Student: The target is a bacterial DUF4440 domain-containing protein.

Target sequence: MWPAGEKSPLLTTMPRMEDDLVDTLRRLEVELHHPGVRLDEARLQALLHADFHEVGRSGRAYDRPTILRFLAEQGRRDEGPPSVEPDQFAVRPLGPSAALLTYRAAHRQPDGSLTRHTLRSSVWVREGEAWQMLYHQGTAAETSW

Starting binder: SAERRERRRLARQLNAVADEILDLYFPWRGASPENRRVLQPAEHPERLTPDELREAIAVLRRFRDELFAQ

Predicted structure:
């Protein structure tokens, strides 16, 4: 413990609780929405809040039963690695049991280019130790990377 | 020119139907090589002729309609 009135080097350089939370929610987000992970139906239902819905970059809204169906169907496929590349994950706590996760994503093409640049956000809520996605939205990015 | 405006209109239509499909299908999971092939024209619409754009739009609309009919 440092002397009073002196900044701790460990406290200044230690990861904040937001860094631990961002890693947790990033893993759940990737498990659910950015493939490479086969999920069973029970796991999908556990990750989506009962009141979940999302709005895609098309502007269309999709309800929980629709999203569960497509995730389950795609999880049964025996295909190669995903082409979607998410990065720049950031988290903003909204209270002790809720957080906003933001990131960007784009599709990697065989020629190495990126297409369909999208800004994405998810609201995650926690009951006990279990996190569930309450909301997801994608918006077409104005600028590409 | 009238042709350039038509190409931009077709490219927007192709992107719109691709976005509807991709909302649900490919950003979240690995897709079959066949399904990726169906969507590939929408990734670079600037490389397509107007006739190729019209064909791609028709193919993607049928694919979308089949997905949403499930």
């Amino acid at each position: 413990m440092w002397p009073a009135g002196e900044k701790s080097p460990l406290l200044t350089t230690m990861p904040r609780m937001e860094d631990d939370l961002v890693d947790t929610l990033r893993r759940l987000e990737v498990e659910l929405h950015h493939p490479g992970v086969r999920l069973d139906e029970a796991r999908l239902q556990a990750l989506l809040h009962a009141d979940f819905h999302e709005v895609g970059r098309s502007g269309r809204a999709y309800d929980r039963p629709t999203i569960l169906r497509f995730l389950a169907e795609q999880g049964r496929r025996d295909e190669g690695p995903p082409s979607v590349e998410p990065d720049q994950f950031a988290v903003r706590p909204l209270g002790p049991s809720a957080a906003l996760l933001t990131y960007r994503a784009a599709h990697r093409q065989p020629d190495g280019s990126l297409t369909r640049h999208t800004l994405r956000s998810s609201v995650w809520v926690r009951e006990g130790e279990a996190w569930q996605m309450l909301y997801h939205q994608g918006t077409a990015a104005e600028t590409s990377w | 020119s009238a042709e350039r405006r038509e190409r931009r209109r077709l490219a927007r239509q192709l992107n719109a139907v691709a976005d509807e499909i991709l909302d649900l299908y490919f950003p979240w999971r690995g897709a079959s090589p066949e399904n990726r092939r169906v969507l590939q024209p929408a990734e670079h619409p600037e490389r397509l002729t107007p006739d190729e754009l019209r064909e791609a739009i028709a193919v993607l609309r049928r694919f979308r309609d089949e997905l949403f009919a499930q």

Tutor: All structures and effects of sequence changes here are inferred from computational predictions, not measured.

Student: Which way does binding move with the binder edits W28H/S32K/R47N?

Tutor: Predicted binding deteriorates sharply, so the start remains our template, the best design so far. These loop residues had little contact: S32 grazed target E79, R47 grazed target D111, and W28 had no regular partner. The variant cannot be placed reliably, and those contacts don't explain why.

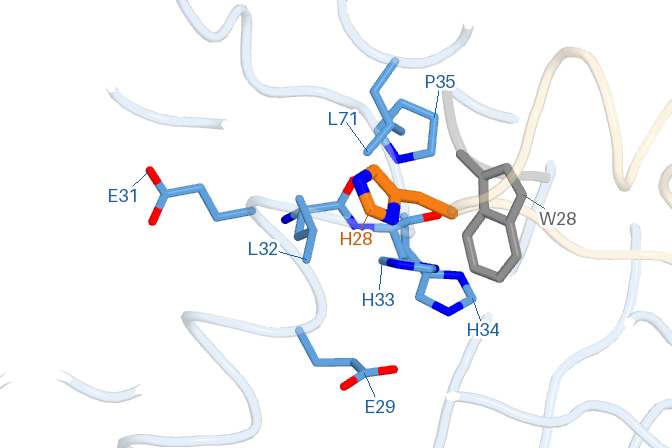
W28H overlaid on the template's pose near target H33, P35 and L71, with the old side chain gray, the new one orange and target residues blue. Only one of the repeated predictions is pictured each time, with dashes for its possible hydrogen bonds; a bond that most other predictions lack is treated as absent in the text.

Student: What is your verdict on R29Y/Q40Y/F68S?

Tutor: Neutral; predicted binding is flat, and the template stays. Loop position 29 trades target P35 for H107, Y40 only skims the target, and S68 gives up the phenylalanine's contact with target R60. Gains and losses may cancel.

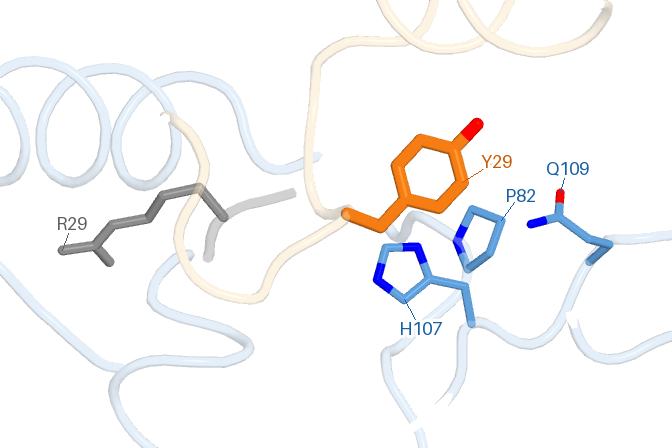
R29Y near target P82, H107 and Q109, with the old binder overlaid on the new pose.

Student: Does A31Y/H44L outperform the template?

Tutor: No, it is predicted to underperform. Both loop positions lose faint contacts, A31 with target E79 and H44 with target S113 and T115. The binder also shifts, and its E43 loses a hydrogen bond to target T115. Either edit could be responsible.

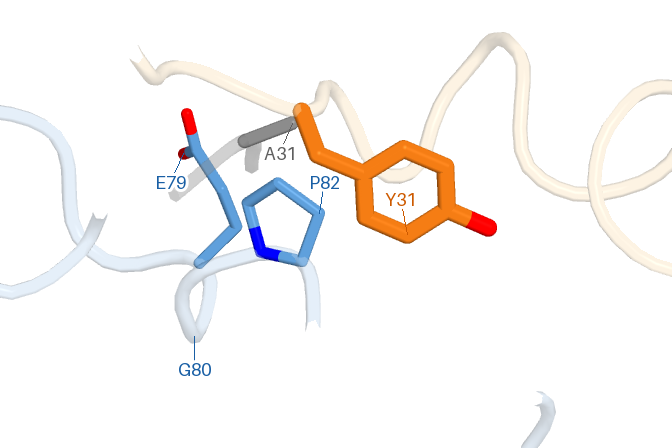
A31Y near target E79, G80 and P82.

Student: How does binding change with Y25M?

Tutor: It is predicted to improve, and this variant becomes the template. The loop tyrosine hydrogen-bonded to target R77, whereas methionine rests against target Q74. Binder N15 gains a hydrogen bond to target R116, and F68 reaches target Y62, so the flexible side chain may help the binder settle elsewhere.

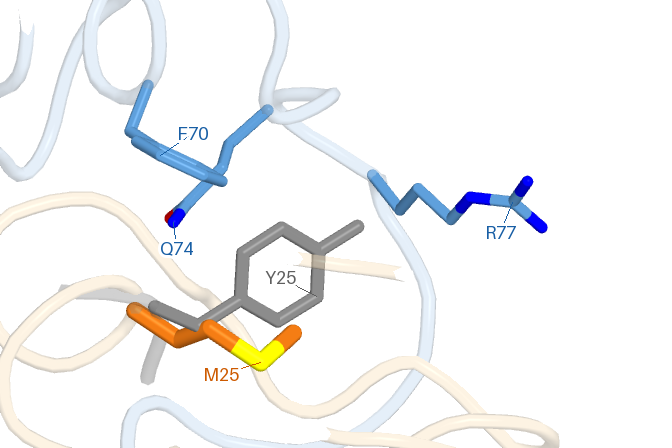
Y25M near target F70, Q74 and R77.

Student: How would you judge A18V?

Tutor: Unfavourable; modelled binding goes down. Valine in helix 1 presses against target R116, which alanine only brushed, but binder A42 loses its backbone hydrogen bond to that arginine. In this setting, the added packing may not repay the loss.

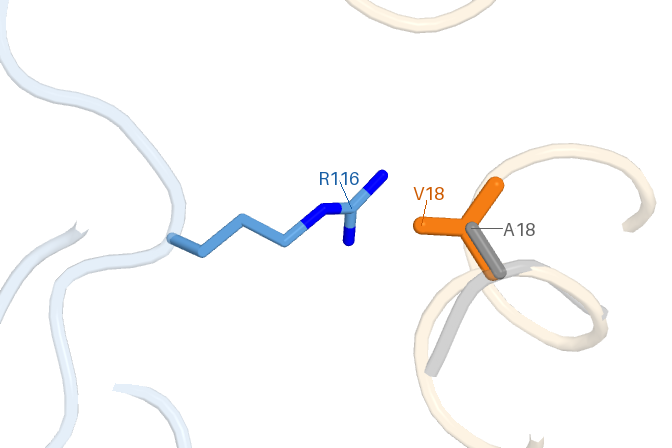
A18V beside target R116.

Student: Does L22A/E43I/R64G beat the template?

Tutor: No, its predicted binding is far weaker. L22 in helix 1 lay against target H107 and R116, while alanine hardly reaches the latter. I43 still meets target Q109 but has no charge, and G64 loses a marginal contact with target R60. Hydrogen bonds from binder N15 and A42 to target R116 also vanish, suggesting that the edits together unsettle that patch.

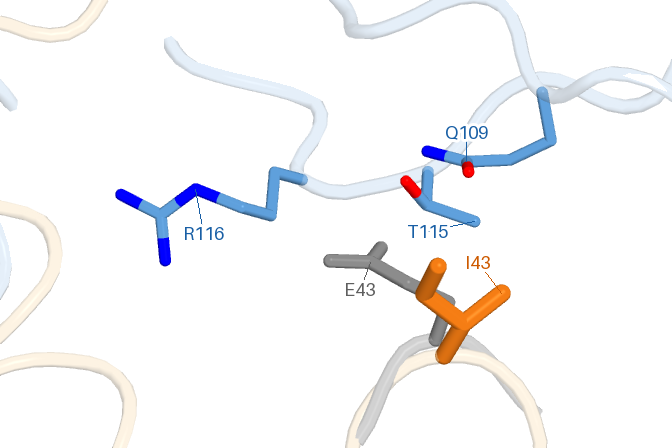
E43I near target Q109, T115 and R116.

Student: In which direction does A18W/P33K/Q70W take binding?

Tutor: Steeply downward in the prediction, with no dependable placement. A18 sat just by target R116, P33 had no lasting contact, and Q70's backbone hydrogen-bonded to target R69. Tryptophan at 18 might crowd the interface, but its effect isn't isolated.

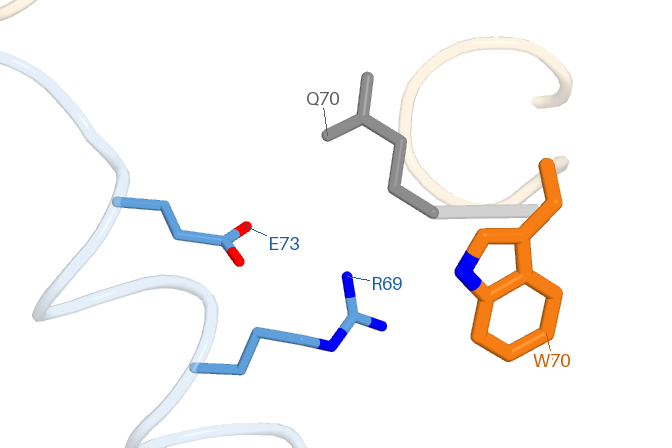
Q70W overlaid on the template's pose near target R69 and E73.

Student: What verdict does G30Y get?

Tutor: Neutral; computed binding holds level, so it isn't kept. Where the loop glycine had no partner, tyrosine meets target P82 and H107. Meanwhile M25 leaves target Q74 and N15 loses its backbone hydrogen bond to target R116, perhaps offsetting the gain.

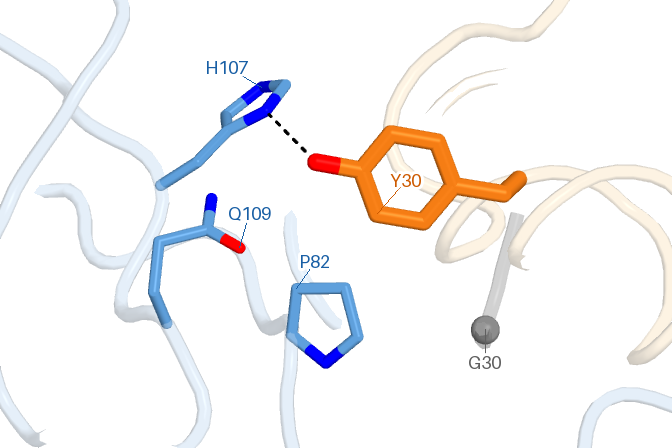
G30Y near target P82, H107 and Q109, with the old binder overlaid on the new pose.

Student: Does F26I do better than the template?

Tutor: No, they are predicted to perform alike. The loop phenylalanine lay against target V84 and H107, while isoleucine lightly touches target H33 and Q74. The ring's contacts seem dispensable here, at least with another hydrophobic residue in its place.

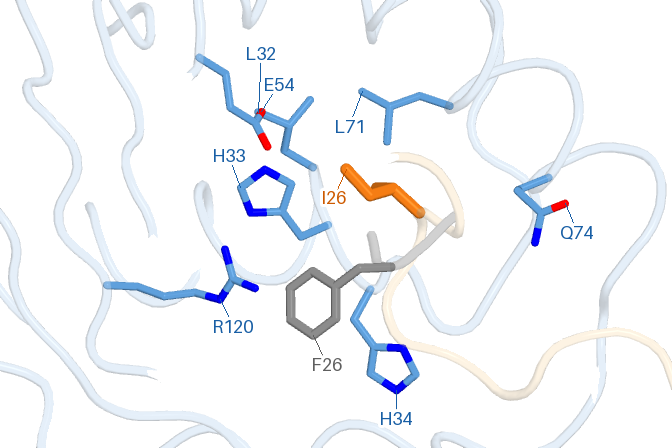
F26I near target H33, L71 and Q74.

Student: What happens to binding with E43S?

Tutor: It is predicted to deteriorate greatly, and no convincing bound arrangement emerges. E43 in helix 2 leaned on target Q109, near T115 and R116. Serine is shorter and uncharged, so this lone edit suggests that reach, negative charge or both matter there.

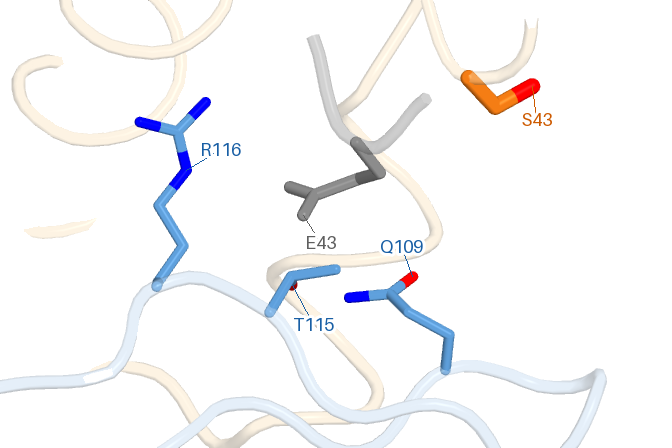
E43S overlaid on the template's pose near target Q109, T115 and R116.

Student: And your verdict on A31S?

Tutor: Neutral; expected binding is flat. Serine still grazes target E79 and now S83 too, but its hydroxyl finds no steady hydrogen bond. The template stays.

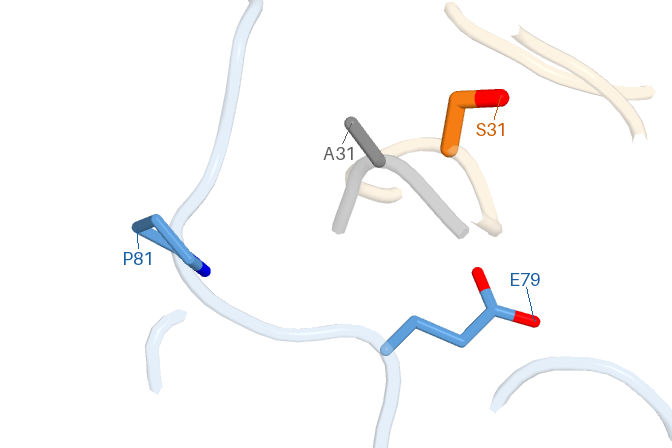
A31S near target E79 and P81.

Student: Does F26N outperform the template?

Tutor: No, it underperforms in the prediction. The binder adopts another pose, with position 26 leaving target V84 and H107 to touch target H53 and hydrogen-bond to the backbone of target D51. Since isoleucine was tolerated and polar asparagine is not, hydrophobicity probably matters more here than aromaticity.

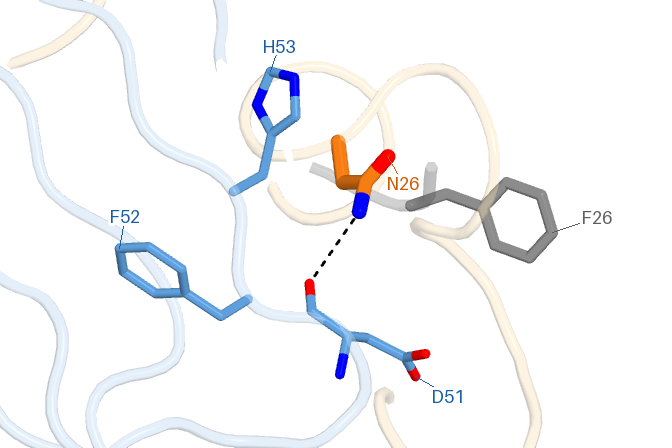
F26N near target D51, F52 and H53, with the old binder overlaid on the new pose.

Student: Which way does A18V/M25Y go?

Tutor: Downward; modelled binding deteriorates. The restored tyrosine keeps methionine's contact with target Q74 and adds F70, while V18 only brushes target R116. Binder A42 again loses its hydrogen bond to that arginine, and E43 parts from target Q109, which may outweigh the extra packing.

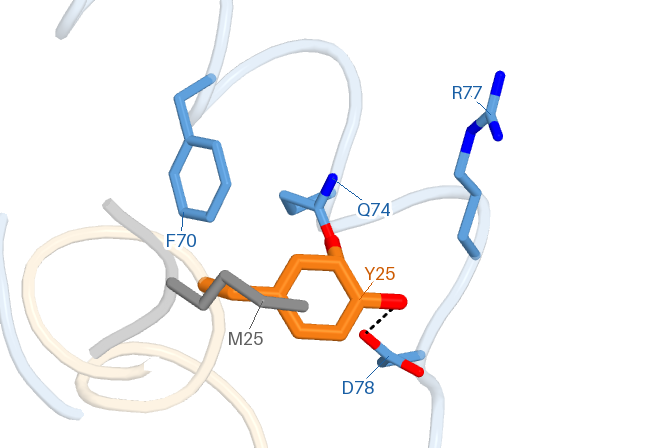
M25Y near target F70, Q74 and R77.

Student: How do you rate E20D?

Tutor: Unfavourable; predicted binding drops. This helix 1 position keeps its salt bridge to target R60 but no longer lies along that side chain, and F68 loses target Y62. Charge alone seems insufficient, with glutamate's extra methylene probably supplying useful reach.

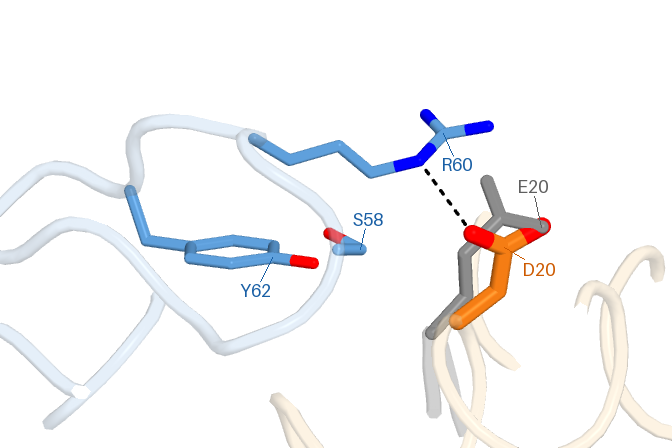
E20D near target S58, R60 and Y62.

Student: Is D23L/F26Q/W28R better than the template?

Tutor: No, it is predicted to be far worse, with no trustworthy pose. D23 in helix 1 hydrogen-bonded to target S58, Y62 and the R57 backbone, which leucine's side chain cannot do. Polar residues also replace F26, against target V84 and H107, and W28, against target L71. Any of these could contribute.

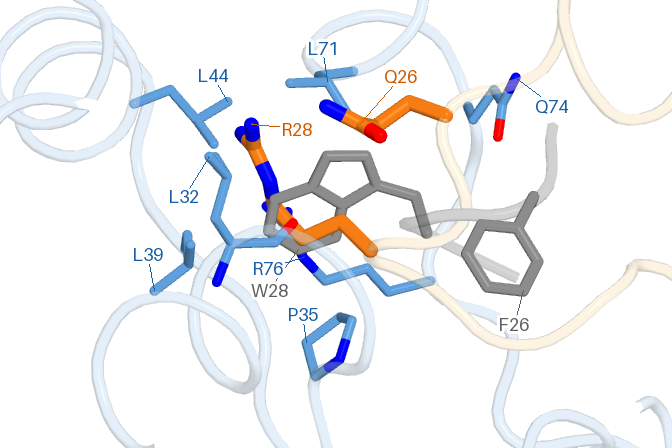
W28R and F26Q overlaid on the template's pose near target L32, P35, L71 and Q74.

Student: What direction does binding take with M25Y/G30Y/P41A?

Tutor: Upward; predicted binding improves, making this the template. The pose shifts, and position 25 leaves target Q74 to nestle against target H33 and L71, hydrogen-bonding to the histidine. Position 30, previously free, lies against target F70 and E73, while 41 has no stable contact before or after. Binder F26 and W28 gain target P82 and P81, respectively. G30Y alone was neutral and Y25 earlier trailed methionine, so the edits may cooperate to reseat the loop.

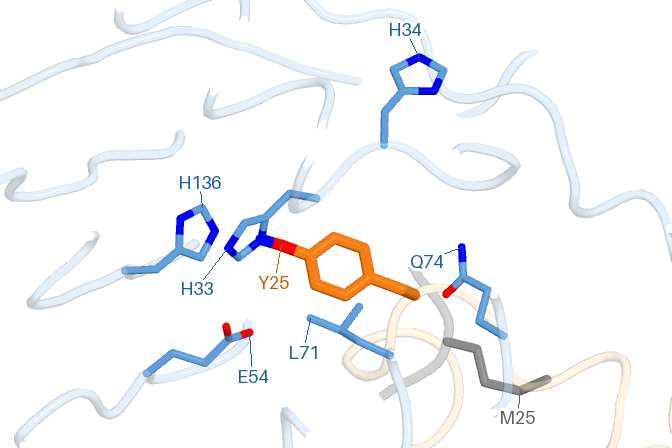
M25Y near target H33, E54, L71 and Q74.

Student: What is the verdict on D23W/R36Y/F68E?

Tutor: Strongly unfavourable; computed binding plunges and the placement becomes uncertain. Bulky tryptophan cannot reproduce D23's hydrogen bonds around target R57, S58 and Y62. Glutamate removes F68's ring from target R60 and Y62, while R36 had no regular partner. D23 is a plausible cause, though it was not changed alone.

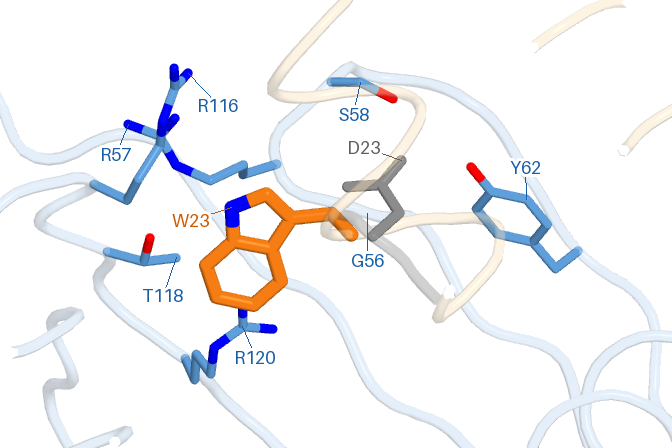
D23W overlaid on the template's pose near target G56, R57, S58 and Y62.

Student: Does A18V/R29K outperform the template?

Tutor: Yes, it is predicted to, and it becomes the template. R29 rested against target E73 and R76; lysine forms a salt bridge with the glutamate and leaves the like-charged arginine. Binder Q70 also gains target F70. V18 again presses on target R116 while A42's hydrogen bond disappears. Valine's earlier showing makes lysine the likelier help, but the template has changed and neither edit is isolated on it.

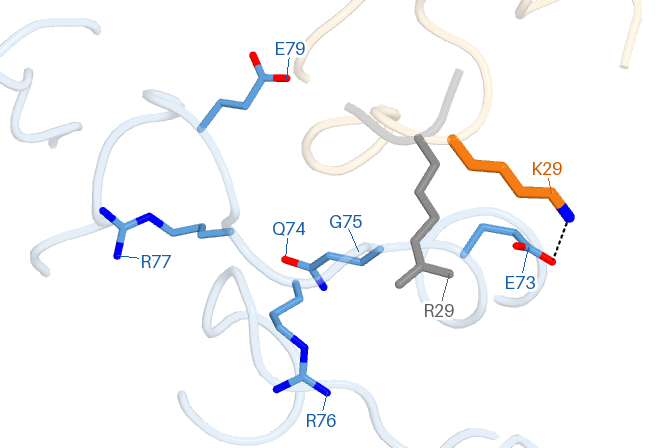
R29K near target E73 and R76.

Student: How does binding respond to Y25L/Y30L?

Tutor: It is expected to deteriorate. Y25 hydrogen-bonded to target H33 and E54 and also touched target I67 and L71; leucine keeps only packing against the histidine. L30 retains target F70 but loses E73, and binder K29's salt bridge goes too. Hydrophobicity alone apparently cannot replace this pair of tyrosines.

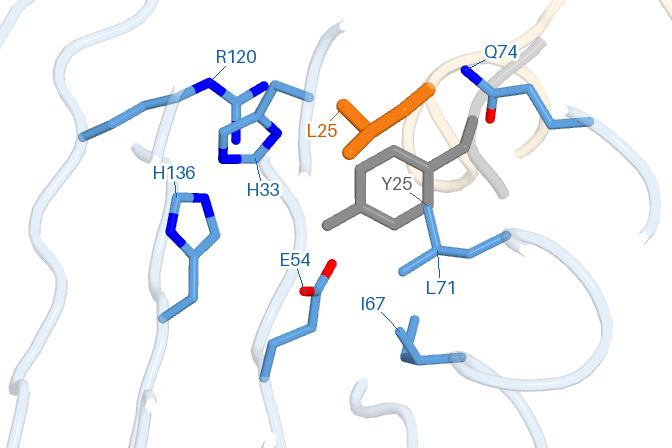
Y25L near target H33, E54, I67 and L71.

Student: Which design ranks best overall?

Tutor: The template carrying A18V/R29K/G30Y/P41A relative to the start, with tyrosine back at 25. It is predicted to bind far better than the start, and its interface is modelled with confidence.

Its sequence: SAERRERRRLARQLNAVVDEILDLYFPWKYASPENRRVLQAAEHPERLTPDELREAIAVLRRFRDELFAQ

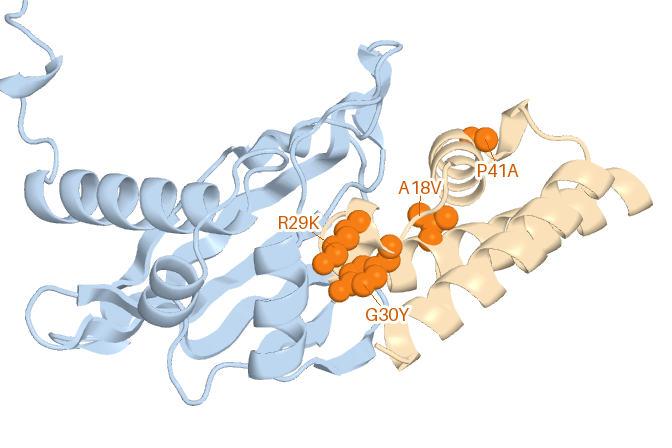
The whole final complex, with the target pale blue, the binder pale orange and side chains that differ from the start as orange spheres.

Student: So what does this target want from a binder?

Tutor: The predictions favor an acidic face on helix 1. Binder D19 pairs with target R57 and R116, E20 reaches target R60 better than aspartate does, and D23 hydrogen-bonds to target S58, Y62 and the R57 backbone. Beside them, L22 rests on target R116 and L24 on target Y62 and F70. Support for D19 and L24 comes from contacts alone. In helix 2, the predictions favor a long, acidic E43 against target Q109, T115 and R116.

In the binder's loop, they favor a hydrophobic residue at 26, where phenylalanine meets target P81, P82, V84 and H107. In the final pose, they also favor Y25 hydrogen-bonding to target H33 and E54, K29 pairing with target E73, and Y30 covering target F70. These are best treated as a set, since the value of 25 and 30 seems to depend on their surroundings.

The predictions argue against shortening binder E20 or E43 and against making 26 polar. Less directly, from combined edits, they discourage replacing D23 with a hydrophobic residue, trimming L22, putting a very bulky residue at 18, or exchanging both loop tyrosines for leucine.